Tuning a minibinder against a bacterial SnoaL-like polyketide cyclase

The target is a bacterial SnoaL-like polyketide cyclase: MSDDQKIQANVALAREYVEKVFNDHRPDLAVDYVTPDVRWHGGTLGTVEGADDVTGLLTAFIGGLDGLHAVEQDIIANEDTVVLRLVVTATHSSDLLGIPKTGLPLRWDAIDVYRIRDGKISEEWAADDLAAFLDQLDVVELPWKA

The starting binder is: MTPEERAELFKKVLKIIKEEYGGDPEELIEELEEKEKNGTITEEEEFELFTARFAKNNPKLVPFFQ

A model of the two together, with the target as the first chain:
């Protein structure tokens, strides 16, 4: 497979992962896109290891966010990495991240870095704008918004 | 199960672990693994086992989804 064909395959994999798992609300399908030993890094949320536990994390997250939908803004890729810049919308529909259900609409920016090995996601760095997320739910006061 | 049913069952099982198992998923795991071994586990119970294992492996995340 040429380097260009590999990059195109990586792009297709990442796009399908976002579409099927997140936008179609099928976290149970995550096991088809990740390696068995996948590592997920969520910053202050910590690291989750293994396809089953990543699937569990996604099940909880997607299940608490009705209508979760991610719209691709940019994509950058090479032979082993895809970076997606996304705008995400949802409704805060369940107790989530230690915050009781609010029913409020949410919109935030996310940047996801996917490392790809053997045609599957082996590692992910999820950089969601959690400050915006928390601010919209009235659980923080951002110092620059006084 | 539908994605909505899976999400609801996930939250329900985490709540059951907290309220009925003292926050410790080990006994629930053992009960469900026995059913798995005996071939009596249902599809719903397989997802319950999956959820309980998540809780065992990621205890610091469980409060976030209860």
């Amino acid at each position: 497979m040429s380097d260009d064909q590999k990059i195109q395959a990586n792009v297709a994999l990442a796009r399908e992962y976002v579409e099927k798992v997140f936008n179609d609300h099928r976290p149970d399908l995550a096991v088809d896109y990740v390696t068995p030993d996948v590592r997920w890094h969520g910053g202050t949320l910590g690291t989750v290891e293994g396809a089953d536990d990543v699937t569990g994390l996604l099940t909880a997250f997607i299940g608490g966010l009705d209508g979760l939908h991610a719209v691709e803004q940019d994509i950058i890729a090479n032979e082993d990495t895809v970076v997606l810049r996304l705008v995400v919308t949802a409704t805060h529909s369940s107790d989530l991240l230690g915050i009781p259900k609010t029913g409020l609409p949410l919109r935030w920016d996310a940047i996801d870095v996917y490392r790809i090995r053997d045609g599957k996601i082996s590692e992910e760095w999820a950089a969601d704008d959690l400050a915006a997320f928390l601010d919209q739910l009235d659980v923080v006061e951002l110092p620059w918004k006084a | 199960m539908t994605p909505e049913e899976r999400a609801e069952l996930f939250k329900k099982v985490l709540k059951i672990i907290k309220e009925e198992y003292g926050g410790d998923p080990e006994e629930l795991i053992e009960e469900l693994e026995e059913k798995e071994k005996n071939g009596t586990i249902t599809e719903e119970e397989e997802f319950e086992l999956f959820t309980a294992r998540f809780a065992k492996n990621n205890p610091k995340l469980v409060p976030f989804f209860q």

All effects on binding described here, like the structures behind them, are computed predictions and not laboratory measurements.

The first trial swaps binder Phe10 to Thr, which is expected to reduce affinity. In the starting design, this helix 1 ring rests on target Gly56, Thr59 and Ala60. With threonine, probably too short to cover that patch, the binder cannot be placed reliably. The starting design remains the template, the best design so far, on which each swap is made and judged.

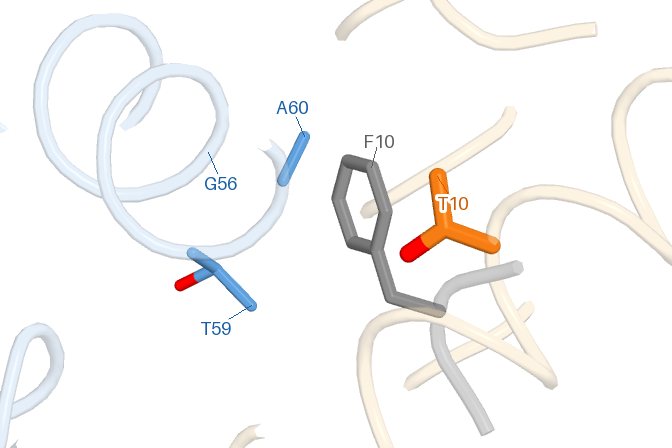
Phe10 to Thr, with the old side chain gray, the new one orange, and target Gly56, Thr59 and Ala60 blue. Each close-up shows one of several predicted models, with close polar atoms joined by dashes; the description keeps to bonds found in a majority of the models.

Changing Phe50 to Tyr in binder helix 3 is a predicted loss. Phenylalanine lies against target Asp52, Thr55 and Gly56, whereas the variant's placement is uncertain. The added hydroxyl may make a bulky residue harder to accommodate.

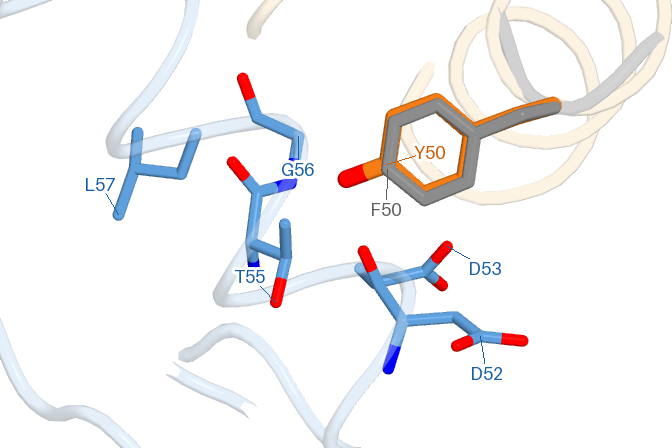
Phe50 to Tyr, overlaid on the earlier pose, near target Asp52, Thr55 and Gly56.

Swapping Pro3 to Val in binder helix 1 is expected to enhance affinity greatly. Proline touches target His25, while valine meets target Pro27, Ile62 and Gly63, a largely nonpolar patch that plausibly suits its branched side chain. Elsewhere, binder Lys11 and the backbone of binder Phe64 gain hydrogen bonds to the target backbone at Asp95 and Gly98, respectively. Val3 joins the template.

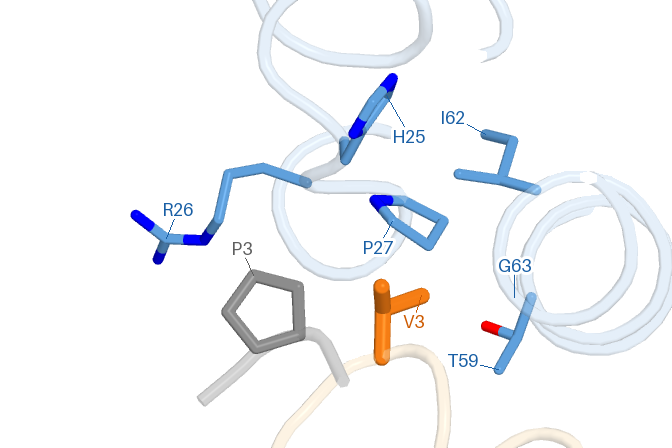
Pro3 to Val, with target His25, Pro27, Ile62 and Gly63.

With Asn58 to Gln, in a binder loop, the design ranks far worse. Asparagine hydrogen-bonds to target Asp53, but glutamine yields no dependable complex. Both carry an amide, so the extra length may spoil the geometry.

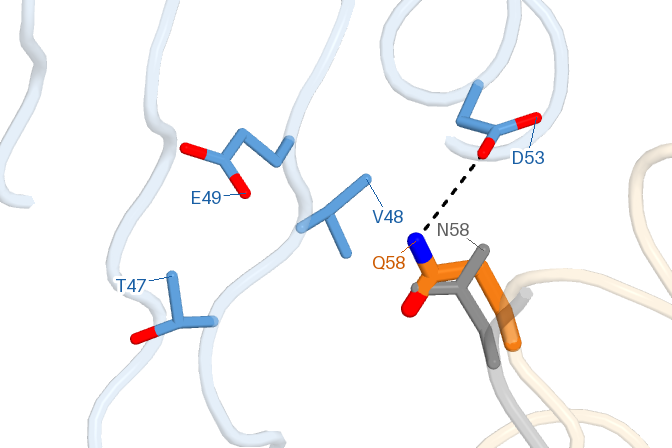
Asn58 to Gln beside target Val48 and Asp53.

Binder Ala7 to Lys brings a large predicted loss. Alanine sits against target Gly63, and with lysine the model finds no convincing arrangement. Helix 1 seems to pass too close to the target for a long, charged side chain to fit comfortably.

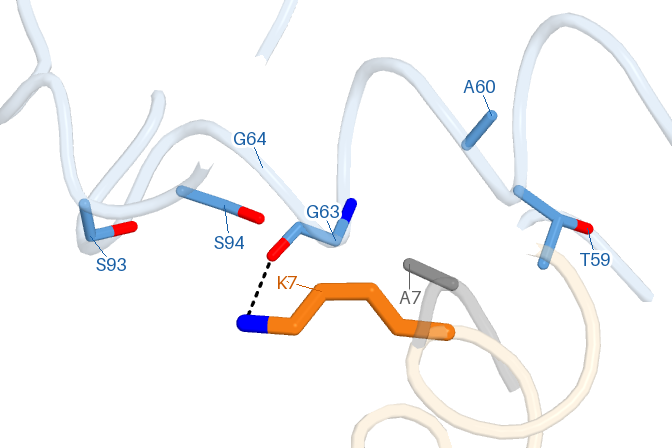
Ala7 to Lys near target Ala60, Gly63 and Ser94.

The swap of Phe54 to Glu in binder helix 3 is expected to hurt badly. The ring contacts target Asp53 and Leu57, while the variant has no settled placement. Glutamate presumably strips nonpolar cover from the leucine and repels the aspartate.

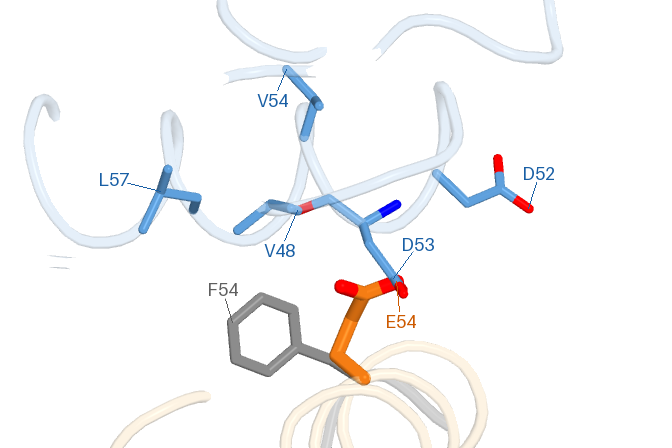
Phe54 to Glu, overlaid on the earlier pose, near target Asp53 and Leu57.

In binder helix 4, Phe64 to Leu gives a predicted gain. Leucine keeps the contacts with target Leu45 and Leu97 and the backbone hydrogen bond to Leu97, though the bond to Gly98 goes. Binder Ala7 now reaches target Ala60, and binder Leu61 meets target Val48. A smaller hydrophobic residue may let the surrounding surfaces settle together. Leu64 is carried forward.

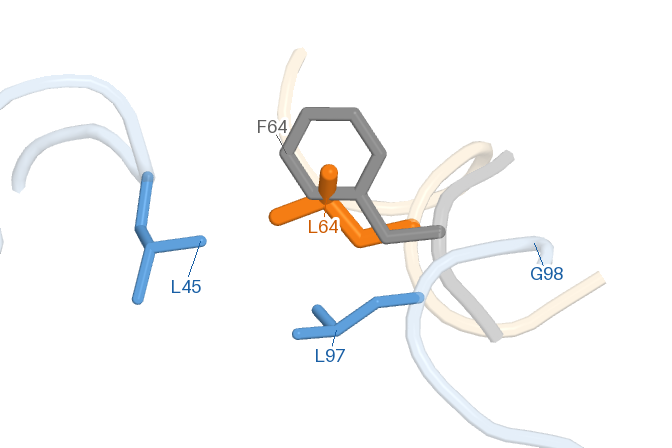
Phe64 to Leu, with target Leu45, Leu97 and Gly98.

Next door, Phe65 to Leu makes the binder far less likely to bind, by the model. The ring spans target Leu57, Ala60, Phe61 and Leu96, but leucine reaches only Ala60 and Phe61. It apparently underfills this hydrophobic pocket, and the contacts gained in the previous trial also disappear.

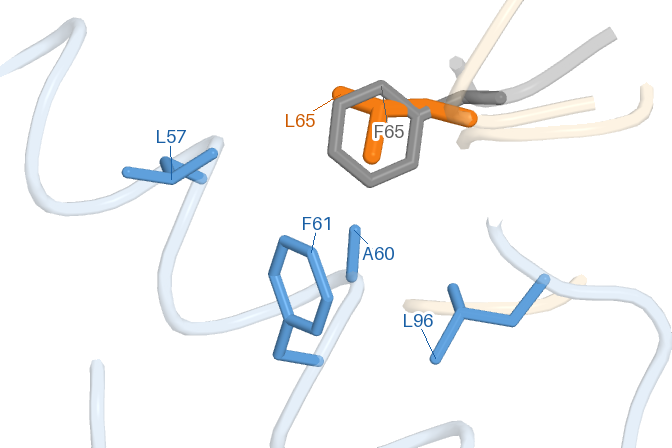
Phe65 to Leu among target Leu57, Ala60, Phe61 and Leu96.

Binder Arg6 to Tyr leaves predicted affinity essentially unchanged. Either side chain only grazes target Thr59, so there seems little to gain or lose. The template keeps arginine.

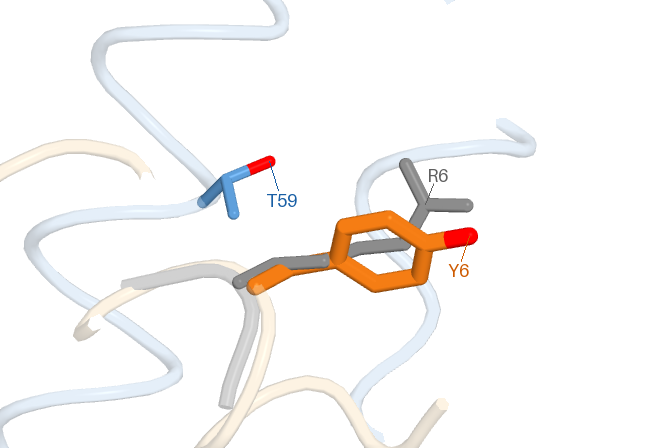
Arg6 to Tyr beside target Thr59.

Changing binder Phe50 to Ser is expected to help. Serine gives up the ring's contacts with target Asp52, Thr55 and Gly56 and merely brushes Asp53. Binder Leu61 shifts from target Val48 to Leu45, while binder Leu64 leaves Leu45 and regains its backbone bond to target Gly98. Given the tyrosine result, bulk at position 50 may hinder seating despite the contacts it makes. Ser50 enters the template.

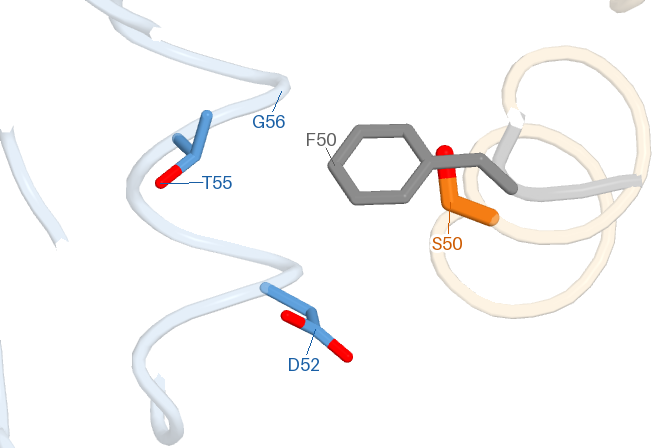
Phe50 to Ser, with target Asp52, Thr55 and Gly56.

On this template, binder Ala7 to Lys ranks far worse. Alanine now nestles against target Ala60 and Gly63, and lysine again leaves the complex poorly defined. The intervening swaps do not appear to have made room for it.

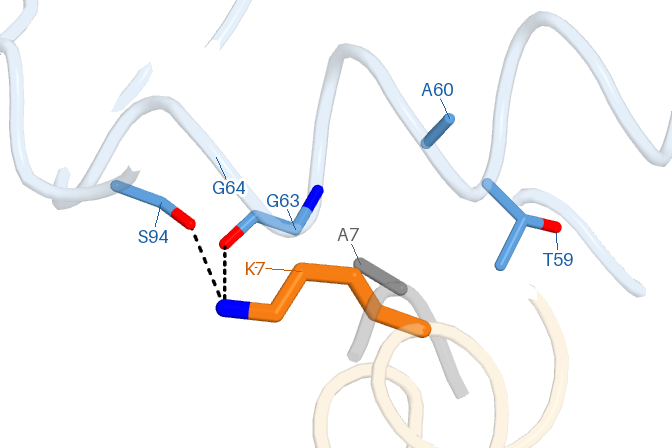
Ala7 to Lys near target Ala60, Gly63 and Gly64.

Binder Phe65 to Met is expected to reduce affinity. Methionine retains target Leu57 but loses Ala60, Phe61 and Leu96, and a new salt bridge from binder Arg6 to target Asp28 does not make up the difference. As with leucine, hydrophobicity seems insufficient without the breadth of a ring.

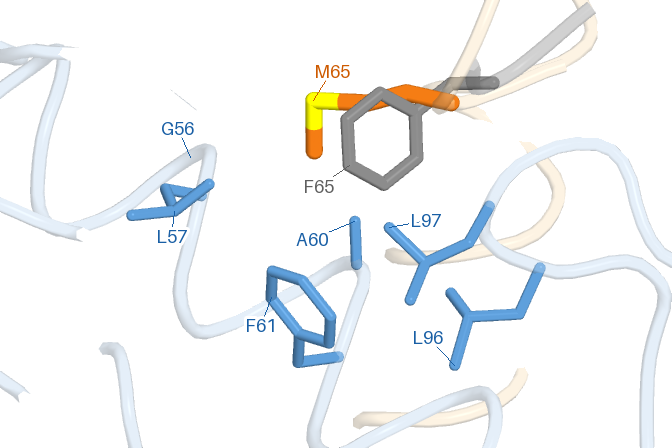
Phe65 to Met among target Leu57, Ala60, Phe61 and Leu96.

The trial of binder Ala7 to Arg ends in a predicted loss. Arginine touches target Ala60, Gly63 and Gly64, and hydrogen-bonds to Ser94 and the backbones of Ala60 and Asp95. However, binder Lys11 loses its bond to target Asp95, and binder Phe47 comes off target Thr59. The long side chain may win its contacts at the expense of the wider fit.

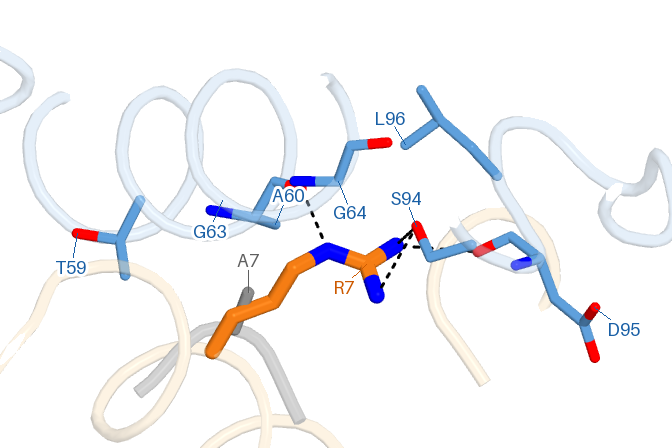
Ala7 to Arg, with target Ala60, Gly63, Ser94 and Asp95.

After Arg53 to Lys in binder helix 3, the design ranks about the same. Both residues are positive and make only marginal contact with target Asp53, which may explain the tie. The swap is not kept.

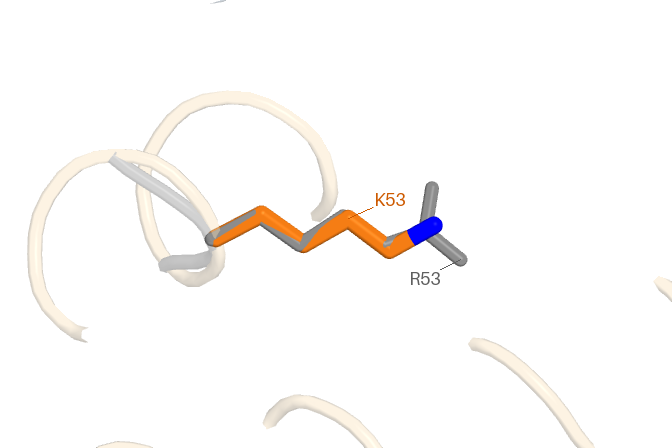
Arg53 to Lys, with no target residue near enough to draw.

Swapping binder Phe10 to Tyr is expected to reduce affinity sharply. Both rings lie on target Gly56 and Ala60, but binder Ala7 loses target Ala60 and binder Phe47 loses target Thr59. Burying a hydroxyl without a partner could be costly, although the contacts alone do not explain so large a drop.

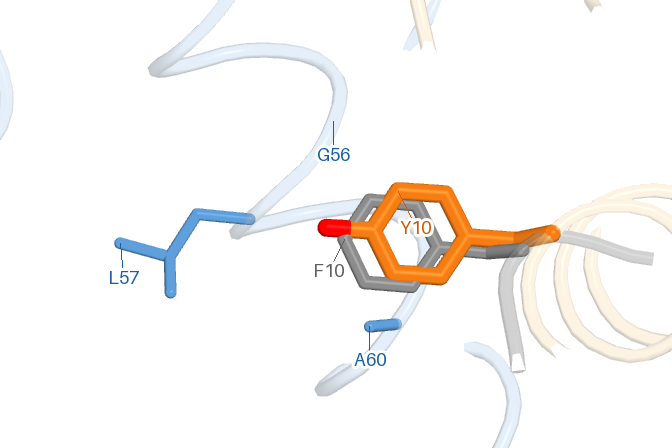
Phe10 to Tyr against target Gly56, Leu57 and Ala60.

Binder Arg6 to Leu is predicted to be neutral. Leucine, like arginine and tyrosine, scarcely reaches target Thr59, suggesting a position at the rim of the interface. The template stays as it is.

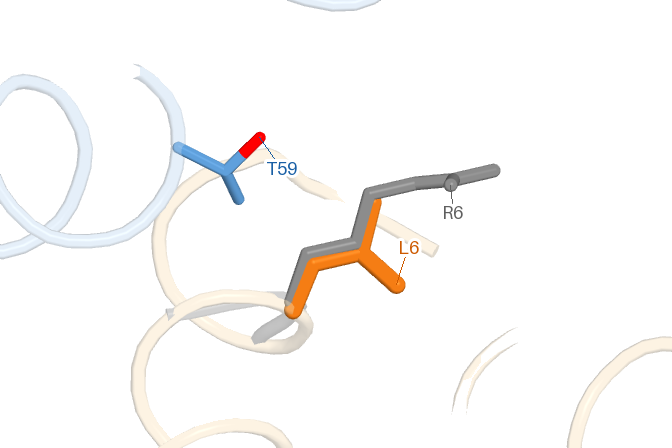
Arg6 to Leu beside target Thr59.

With Phe54 to Val, the binder is less likely to bind, by the model. Valine still touches target Asp53 but falls short of Leu57. Farther off, binder Val3 loses target Ile62, and the backbone bond to target Gly98 breaks. Together with the glutamate result, this suggests that the position needs both size and nonpolar character.

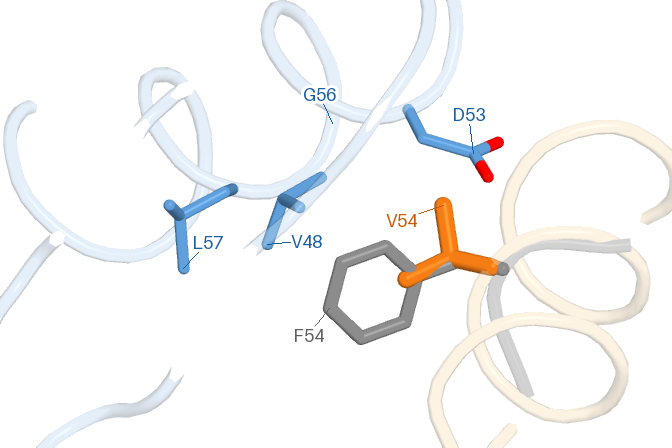
Phe54 to Val near target Asp53 and Leu57.

Binder Asn58 to Tyr produces a large predicted loss. Tyrosine keeps contact with target Val48 and hydrogen-bonds to the backbone of Glu49, but only leans on Asp53, where asparagine makes a hydrogen bond. As with glutamine, the likely lesson is that a short amide best fits this aspartate.

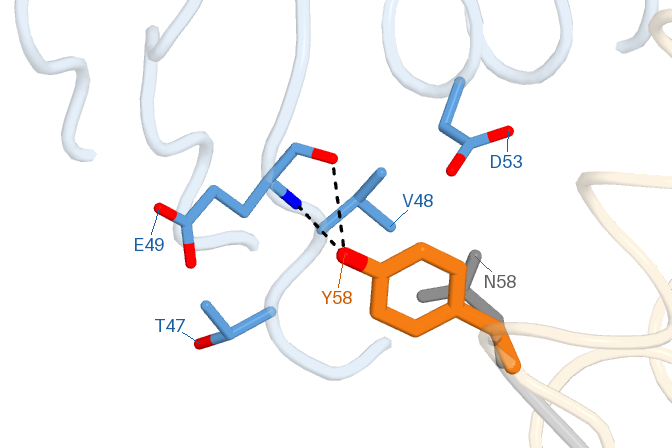
Asn58 to Tyr, with target Val48, Glu49 and Asp53.

The best design overall combines Pro3 to Val, Phe64 to Leu and Phe50 to Ser. It ranks far better than the start, and its interface is predicted with confidence.

Its sequence is: MTVEERAELFKKVLKIIKEEYGGDPEELIEELEEKEKNGTITEEEEFELSTARFAKNNPKLVPLFQ

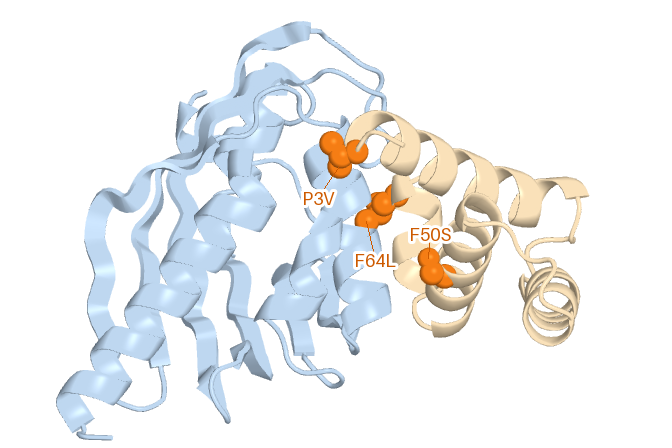
The final complex, with the target pale blue, the binder pale orange and the changed side chains as orange spheres.

The predictions favor a binder anchored by phenylalanines: Phe10 on target Gly56 and Ala60, Phe54 on target Asp53 and Leu57, and Phe65 in the pocket of target Leu57, Ala60, Phe61 and Leu96. Around them, they favor modest nonpolar side chains, with Val3 on target Pro27, Ile62 and Gly63, tiny Ala7 against target Ala60 and Gly63, and Leu64 on target Leu97. Target Asp53 is best served by a short amide at binder position 58. Binder Asn57 and Lys11 add hydrogen bonds, though no trial tests them.

The changes to avoid in the binder, by the model, are smaller or more polar replacements for the anchoring rings, long charged residues at position 7, larger ones at 58, and an aromatic ring at 50, where serine does better. Binder positions 6 and 53 appear indifferent to the swaps tried.